The starting design is a nanobody that, as modelled, lies against a helical surface near the C-terminus of its target, a transglycosylase SLT domain-containing protein from Gammaproteobacteria. The binding outcomes here are computed from models of the two proteins together, and neither they nor the structures are measured.

Target sequence: MKPFFLSAIFMALFFSEFVYAENSSQQITKNSTKQDLPDTEFRKKLIETIKRADESFYDRFDAKVWLFEQAKRLERVAPHIPEDERWEILRLVHKEAKTFDLDPMLVLALINVESNFDQYAVSSAGALGLMQVMPFWKNEIGHPDDNLNEIQTNLKYGCAILSLYLKREKNDKAMALGRYNGSRGKYWYPMRVFKAMRKVWHP

Starting nanobody: QVQLQESGGGLVQPGGSLRLSCAASGDISSIFLVGWYRQSPGKQRELVATIFSDGFTLHVYSVKGRFTISRENAKNAWYLQMNSLKPEDTGVYYCHATLTTGSSSWGQGTQVTVSS

This is the structural model for those sequences.
Amino acid sequence: MKPFFLSAIFMALFFSEFVYAENSSQQITKNSTKQDLPDTEFRKKLIETIKRADESFYDRFDAKVWLFEQAKRLERVAPHIPEDERWEILRLVHKEAKTFDLDPMLVLALINVESNFDQYAVSSAGALGLMQVMPFWKNEIGHPDDNLNEIQTNLKYGCAILSLYLKREKNDKAMALGRYNGSRGKYWYPMRVFKAMRKVWHP
Amino acid sequence: QVQLQESGGGLVQPGGSLRLSCAASGDISSIFLVGWYRQSPGKQRELVATIFSDGFTLHVYSVKGRFTISRENAKNAWYLQMNSLKPEDTGVYYCHATLTTGSSSWGQGTQVTVSS
């Protein structure tokens, strides 16, 4: 578990990475290197996002690592989403997933499958937003005036619903995901989410 | 490209066991996951079990606790251990590989018949 290795190892990785970036010689690598050093604007957004991060993170170091990694992934997967919105999605996904005792990576994979991170997605059946929440849930677990297109509100509903189904299915993720999508006992939907977790949203 | 060949099917009595094998050749390093599917008489082909390259497995509810998917990297082979077989497990069993590119391959199938 990443938080249990907070101290010397993780600090050494960050310190070494920043030190080499400022010395410049480590920034010029072969074409086989897949990682670029963050530019000034990326670092500004990271710092702003960490400051707004709530207590769902173990500490600021955990927040920095998680946000850095997921921001890179989200930029590659969903470049069509405005940058400020991408950072807000990550912060709020971590907050709401932890509130409902969910793996944030599972939630990110589900959002990827449900809406491709489009906050305003609408299905033919009327499901709304990032987690494709059906409006009837406002009367079941919330309030009729809630705006399911609003990022945090949508995430609260989606995470609450997923958490409910996981409890009902005794943490069987495939069965719970089937319930979430309305196809319990069929595996096409859980497989889509598991593939996203293994290909993109892996720890 | 990946080519798959199943083996190990046959006739078995209810309560018996079989082990299916799926041998892969070609671009094996690109395999992202392997699944076993079955097609029962008069039905569509359905998932039975999957194993991902990171070792994560999924078994469908009807076979959970009876069937086990596994892999042997040294032989480029995947297995489906089938225990406590029932007549409803009868069908043609297929191995399916999905590559990191998204392309996929099917094997030719092996018949499993559970009958007294």

Numbering runs sequentially along each chain, with no antibody scheme. The binder's CDR2 supplies much of the contact: T50, F52, F56 and L58 cover a patch formed by the target's Y187, M191, F194, K195 and R198, while D54 makes a salt bridge with R198. In CDR1, F32 lies against the target's K195, R198 and K199, and L33 against K195. In CDR3, the backbone of T100 hydrogen-bonds to the target's K199.

The framework takes part too. Its L47 rests on the target's Y187 and M191, V60 and the backbone of Y61 meet Y187, and K64 pairs with the target's D172. All mutations are in the binder, and each variant is compared with the reference, the best design up to that point.

Q: What happens when the starting design takes F32Y, T50D and D54A?

A: Computed binding goes down sharply, and the variant cannot be placed reliably on the target. D54A removes the charge that pairs with the target's R198, T50D puts a charge against its hydrophobic M191, and F32Y adds a hydroxyl near its K195 and K199. Any of these could be costly. The starting design remains the reference.

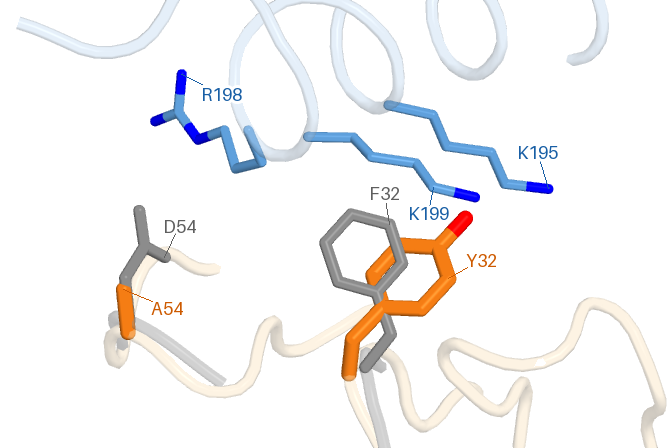
F32Y and D54A are laid onto the reference pose near the target's K195, R198 and K199, with old side chains gray, new ones orange and target residues blue. Each close-up shows one of several predicted models, with close polar atoms joined by dashes; the text goes by what most predictions agree on, which may be fewer bonds.

Q: How does CDR2 respond to F56W with L58Y?

A: Computed binding goes down a long way, leaving no dependable pose. In the reference, F56 covers the target's F194 and R198, and L58 sits among its Y187, M191 and F194. Both replacements are larger and may crowd the patch, though their effects cannot be separated here. Neither is kept.

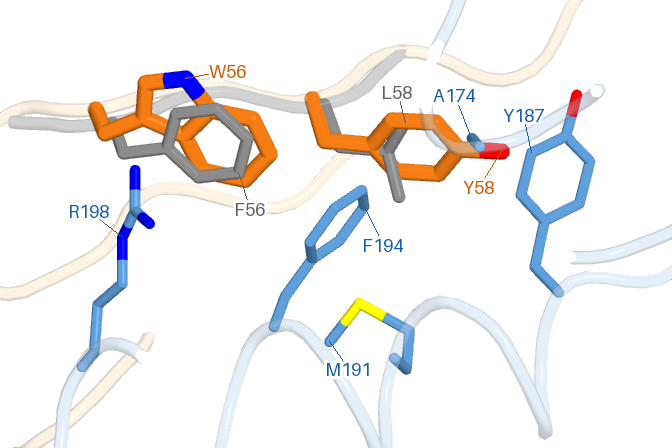
F56W and L58Y are overlaid on the reference pose beside the target's Y187, M191, F194 and R198.

Q: What about T100G and T101G in CDR3?

A: Computed binding goes down steeply, and the pair is set aside. The model no longer settles on a pose. T100 reaches the target's K199 through its backbone, which glycine also has, and T101 has no steady contact. Adjacent glycines may leave the loop too flexible to present that backbone.

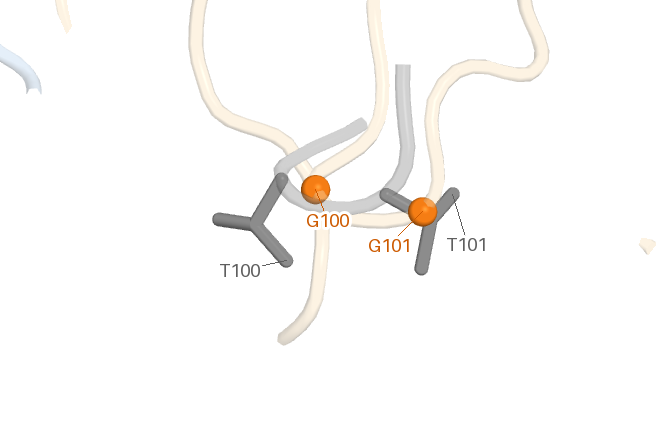
T100G and T101G are shown on the reference pose, with no target residue near enough to draw.

Q: Suppose the mutations are L33E, T100R and T101S?

A: Computed binding goes up, and this variant becomes the reference. Where L33 rested on the target's K195, E33 only grazes K195 and M191. R100 keeps the backbone hydrogen bond to the target's K199, and S101 now brushes that lysine. An acid could suit this basic surface, but E33 forms no salt bridge. The contacts do not explain the gain, which belongs to the mutations as a set.

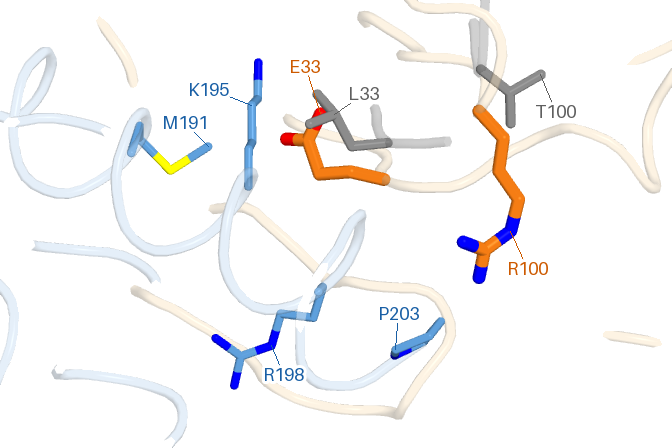
L33E and T100R appear with the target's M191, K195, R198 and P203.

Q: What does F56M do on its own?

A: Computed binding goes down markedly, so F56 stays. Methionine lies against the same target residues, F194 and R198, so the difference is probably in how it meets them. A flat ring can pack against another ring and offer its face to an arginine, which a flexible chain does less well.

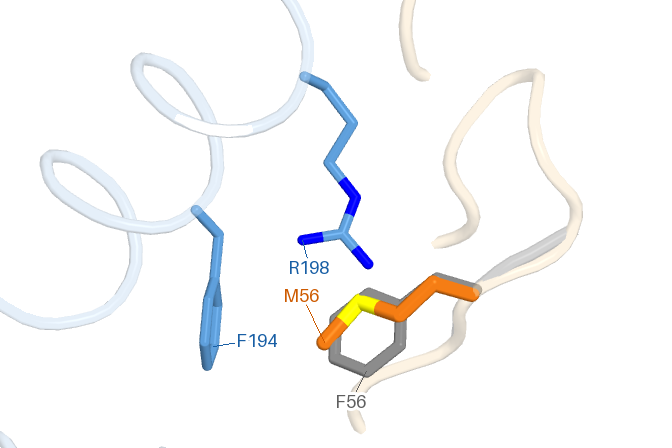
F56M is shown against the target's F194 and R198.

Q: And R100G alone?

A: Computed binding goes down by a wide margin, and R100 is retained. G100 still makes the backbone hydrogen bond to the target's K199, so that bond does not account for the difference. The arginine side chain evidently contributes something, perhaps through its reach or because it leaves the loop less flexible than glycine does.

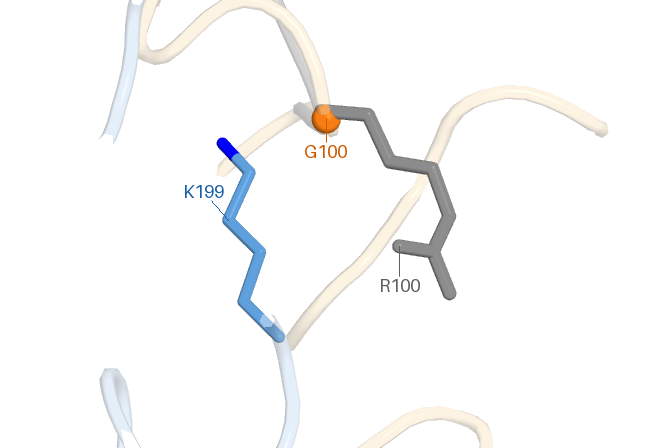
R100G is shown near the target's K199, with the previous binder laid onto the new pose.

Q: Where do T50D and F52Y lead?

A: Computed binding goes down heavily, with no trustworthy placement, and both are discarded. F52 is central, touching the target's M191, F194, K195 and R198, and T50 also rests on M191. Burying a hydroxyl and a carboxylate there would probably mean shedding water without finding new partners. T50D has now appeared in two steep declines, though never alone.

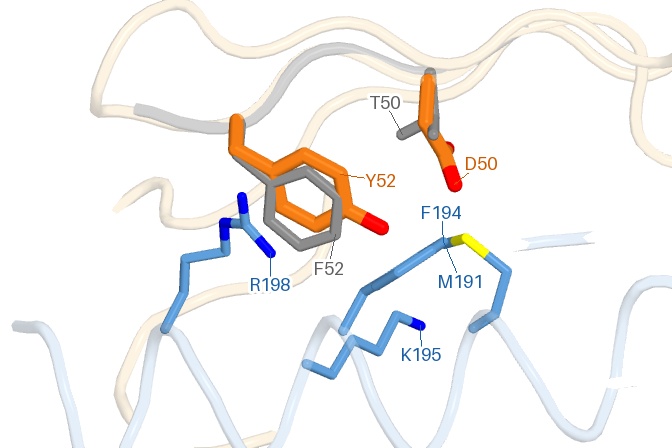
T50D and F52Y are placed on the reference pose by the target's M191, F194, K195 and R198.

Q: How do D54T and S101E fare together?

A: Computed binding goes down greatly, and the reference stands. The variant's position on the target is uncertain. D54 both rests against the target's R198 and pairs with its charge, and neutral threonine cannot make that salt bridge. This seems a likelier cause than changing S101, which only skims the target's K199, but neither is tested separately.

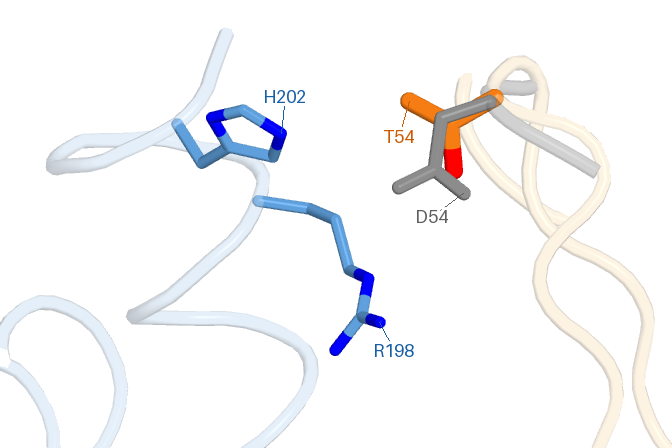
D54T is overlaid on the reference pose near the target's R198 and H202.

Q: What comes of D54W with F56G?

A: Computed binding goes down drastically, no convincing pose emerges, and neither mutation is kept. Tryptophan removes the acid facing the target's R198, while glycine removes the ring covering its F194 and R198. A ring at 54 apparently cannot replace both.

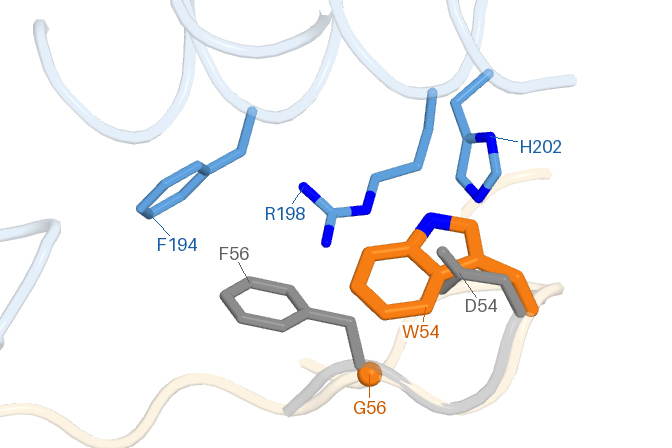
D54W and F56G sit on the reference pose beside the target's F194, R198 and H202.

Q: What if F56W is paired with S101T?

A: Computed binding goes up, and both mutations enter the reference. W56 covers the target's F194 and R198 as phenylalanine did, plausibly to better effect with its broader ring. Position 101, threonine again, trades a faint contact with the target's K199 for one with its Y20, and the binder's F52 loses contact with M191. Neither mutation can take sole credit. Still, tryptophan clearly fits at 56, which casts suspicion on L58Y in the earlier pairing, although CDR1 and CDR3 differed then.

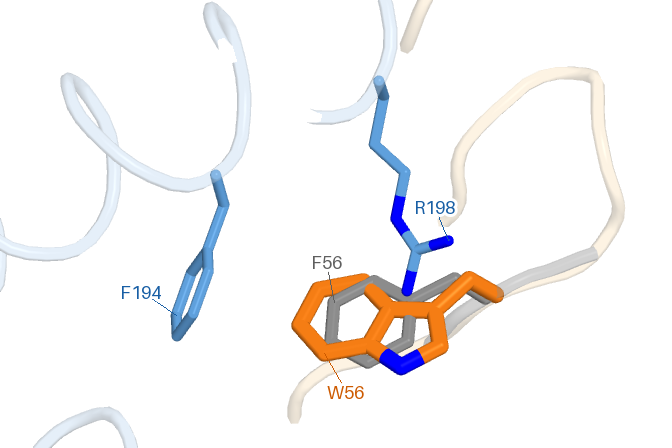
F56W faces the target's F194 and R198, with the previous binder laid onto the new pose.

Q: What is the effect of E33W and T50M?

A: Computed binding goes down substantially, and the pose becomes unreliable. E33 only grazes the target's M191 and K195, while T50 rests on M191. Both replacements add hydrophobic bulk around that methionine, where there may be too little room. E33 and T50 stay.

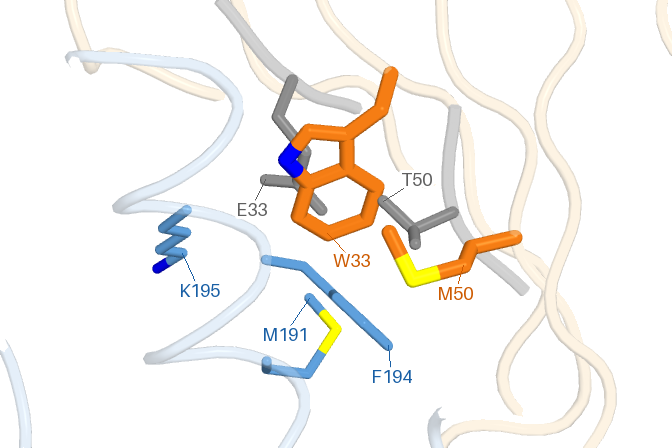
E33W and T50M are shown with the target's M191, F194 and K195.

Q: How does the single mutation F52I turn out?

A: Computed binding goes down sharply, with no well-defined complex, so F52 remains. Its ring spans the target's F194, K195 and R198. Isoleucine is also hydrophobic, but it is shorter and branched, and probably cannot cover the same surface. Shape appears to matter here along with hydrophobicity.

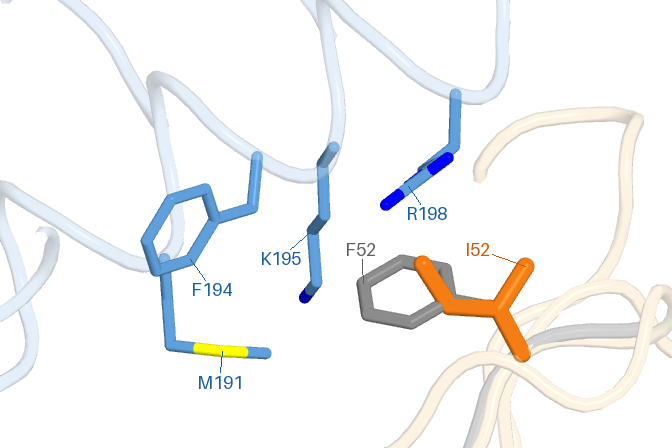
F52I is laid onto the reference pose among the target's M191, F194, K195 and R198.

Q: What about the close substitutions D54N and L58I?

A: Computed binding goes down a great deal, and the model cannot place the variant with confidence. Asparagine keeps the size of D54 but lacks the charge that pairs with the target's R198. Isoleucine moves the branch of L58, which may spoil its fit against the target's Y187 and F194. Either could be responsible, and both are dropped.

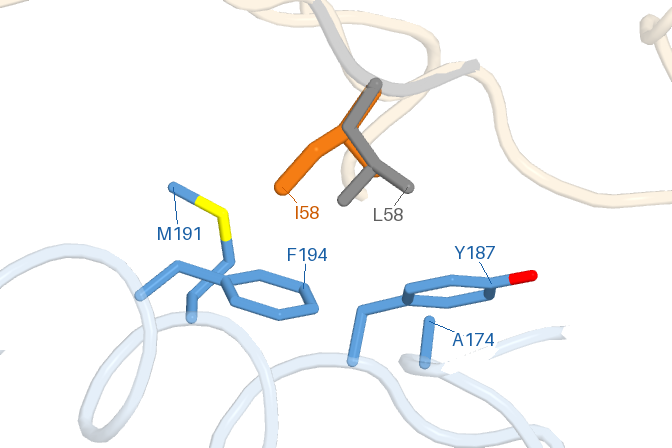
L58I is overlaid on the reference pose near the target's A174, Y187, M191 and F194.

Q: Where does F32Y with D54Q leave the design?

A: Computed binding goes down steeply, without a credible pose, and the reference is unchanged. Glutamine gives up the salt bridge to the target's R198, and tyrosine adds polarity to the ring lying along its K195, R198 and K199. F32Y has only appeared alongside the loss of D54, so its own effect is unknown.

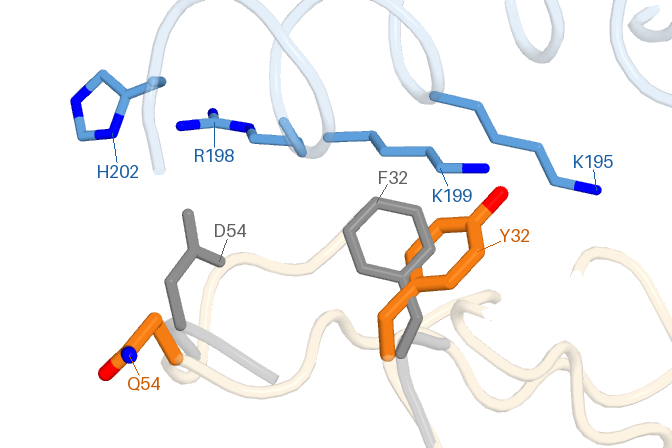
F32Y and D54Q are placed on the reference pose by the target's K195, R198, K199 and H202.

Q: What does T98S do in CDR3?

A: Computed binding goes up, and S98 is carried into the reference. T98 only brushes the target's K195, whereas serine hydrogen-bonds to it. Losing the methyl group may free the hydroxyl to turn toward the lysine. Nearby, the binder's R100 gives up its backbone bond to the target's K199 and hydrogen-bonds to the backbone of R198 instead. The gain belongs to this mutation, though it may act through either change in contact.

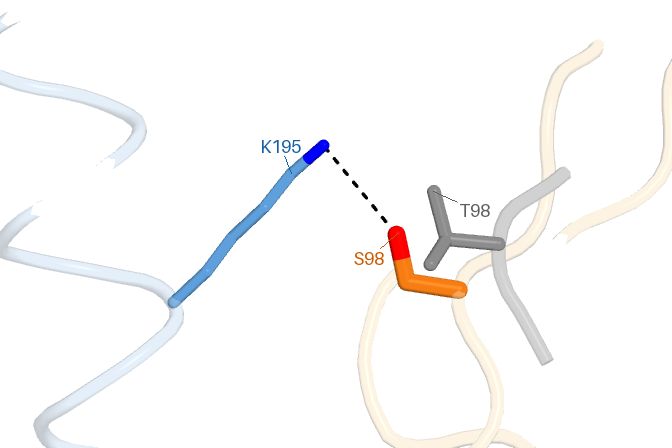
T98S is shown beside the target's K195.

Q: With that reference, what follows from W56F and R100G?

A: Computed binding goes down, so W56 and R100 stay. F56 still covers the target's F194 and R198, and the binder's F52 regains M191. G100, however, only skims the target's K199, where R100 bonded to the backbone of R198 and rested on P203. The decline agrees with the earlier test of R100G alone, and the share due to W56F is unresolved.

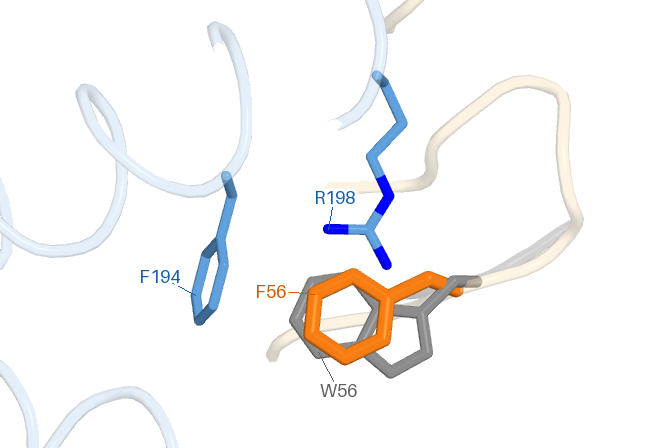
W56F is shown against the target's F194 and R198.

Q: How about D54E with L58N?

A: Computed binding goes down heavily, the pose is uncertain, and neither is adopted. Glutamate keeps the charge, but its extra length may misalign it with the target's R198. Asparagine puts a polar amide where L58 nestles against the target's A174, Y187 and F194. That alone could explain the drop, so glutamate at 54 remains an open question.

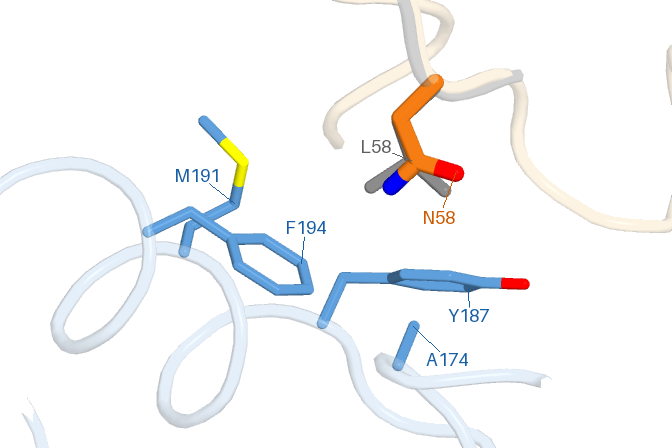
L58N is laid onto the reference pose by the target's A174, Y187, M191 and F194.

Q: What happens with D54Q and H96E?

A: Computed binding goes down markedly, with no reliable placement, and the reference holds. H96 has only a glancing contact with the target's K195, and an acid there might attract the lysine. Any such benefit does not rescue a variant that also gives up the salt bridge from D54 to the target's R198.

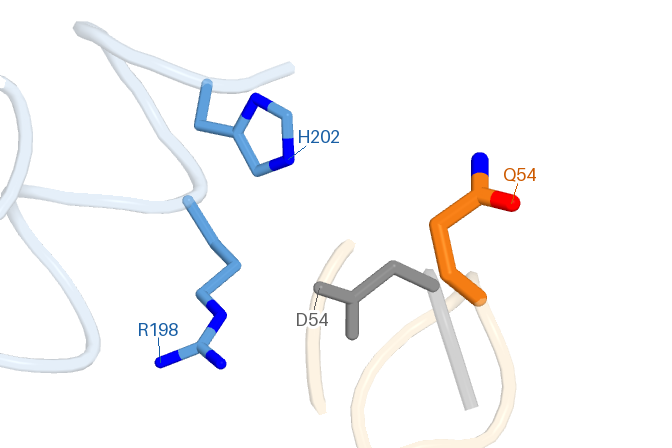
D54Q is overlaid on the reference pose near the target's R198 and H202.

The best design overall is the reference made by T98S. It differs from the start by L33E, F56W, T98S and T100R, with position 101 back to threonine. Its computed binding is far higher than the start's, and its interface is modelled with confidence.

Final nanobody: QVQLQESGGGLVQPGGSLRLSCAASGDISSIFEVGWYRQSPGKQRELVATIFSDGWTLHVYSVKGRFTISRENAKNAWYLQMNSLKPEDTGVYYCHASLRTGSSSWGQGTQVTVSS

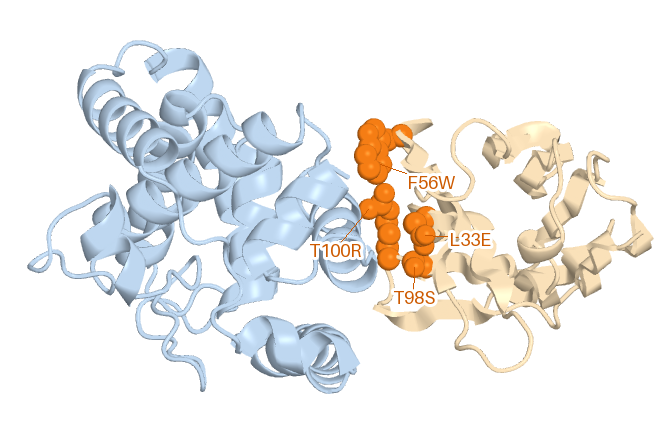
The whole final complex is shown with the target pale blue, the binder pale orange and the side chains that differ from the start as orange spheres.

For this target, the predictions favor aromatic rings over its F194, K195 and R198: phenylalanine at binder position 52 and a ring at 56, tryptophan in the best design. F32 extends that cover to the target's K199. They favor keeping L58 and the compact T50 on the hydrophobic patch around the target's Y187 and M191, supported by the framework's L47, V60 and Y61. Aspartate at 54 pairs with the target's R198, and every variant replacing it falls steeply in computed binding, though always with another mutation present. In CDR3, they favor serine at 98 for the target's K195, and arginine at 100 for its R198 backbone and P203.

The clearest things to avoid are isoleucine at 52, methionine at 56 and glycine at 100, each unfavorable on its own. Combined mutations also argue, less directly, against losing the acid at 54 and against adding bulk or polarity at 50 and 58.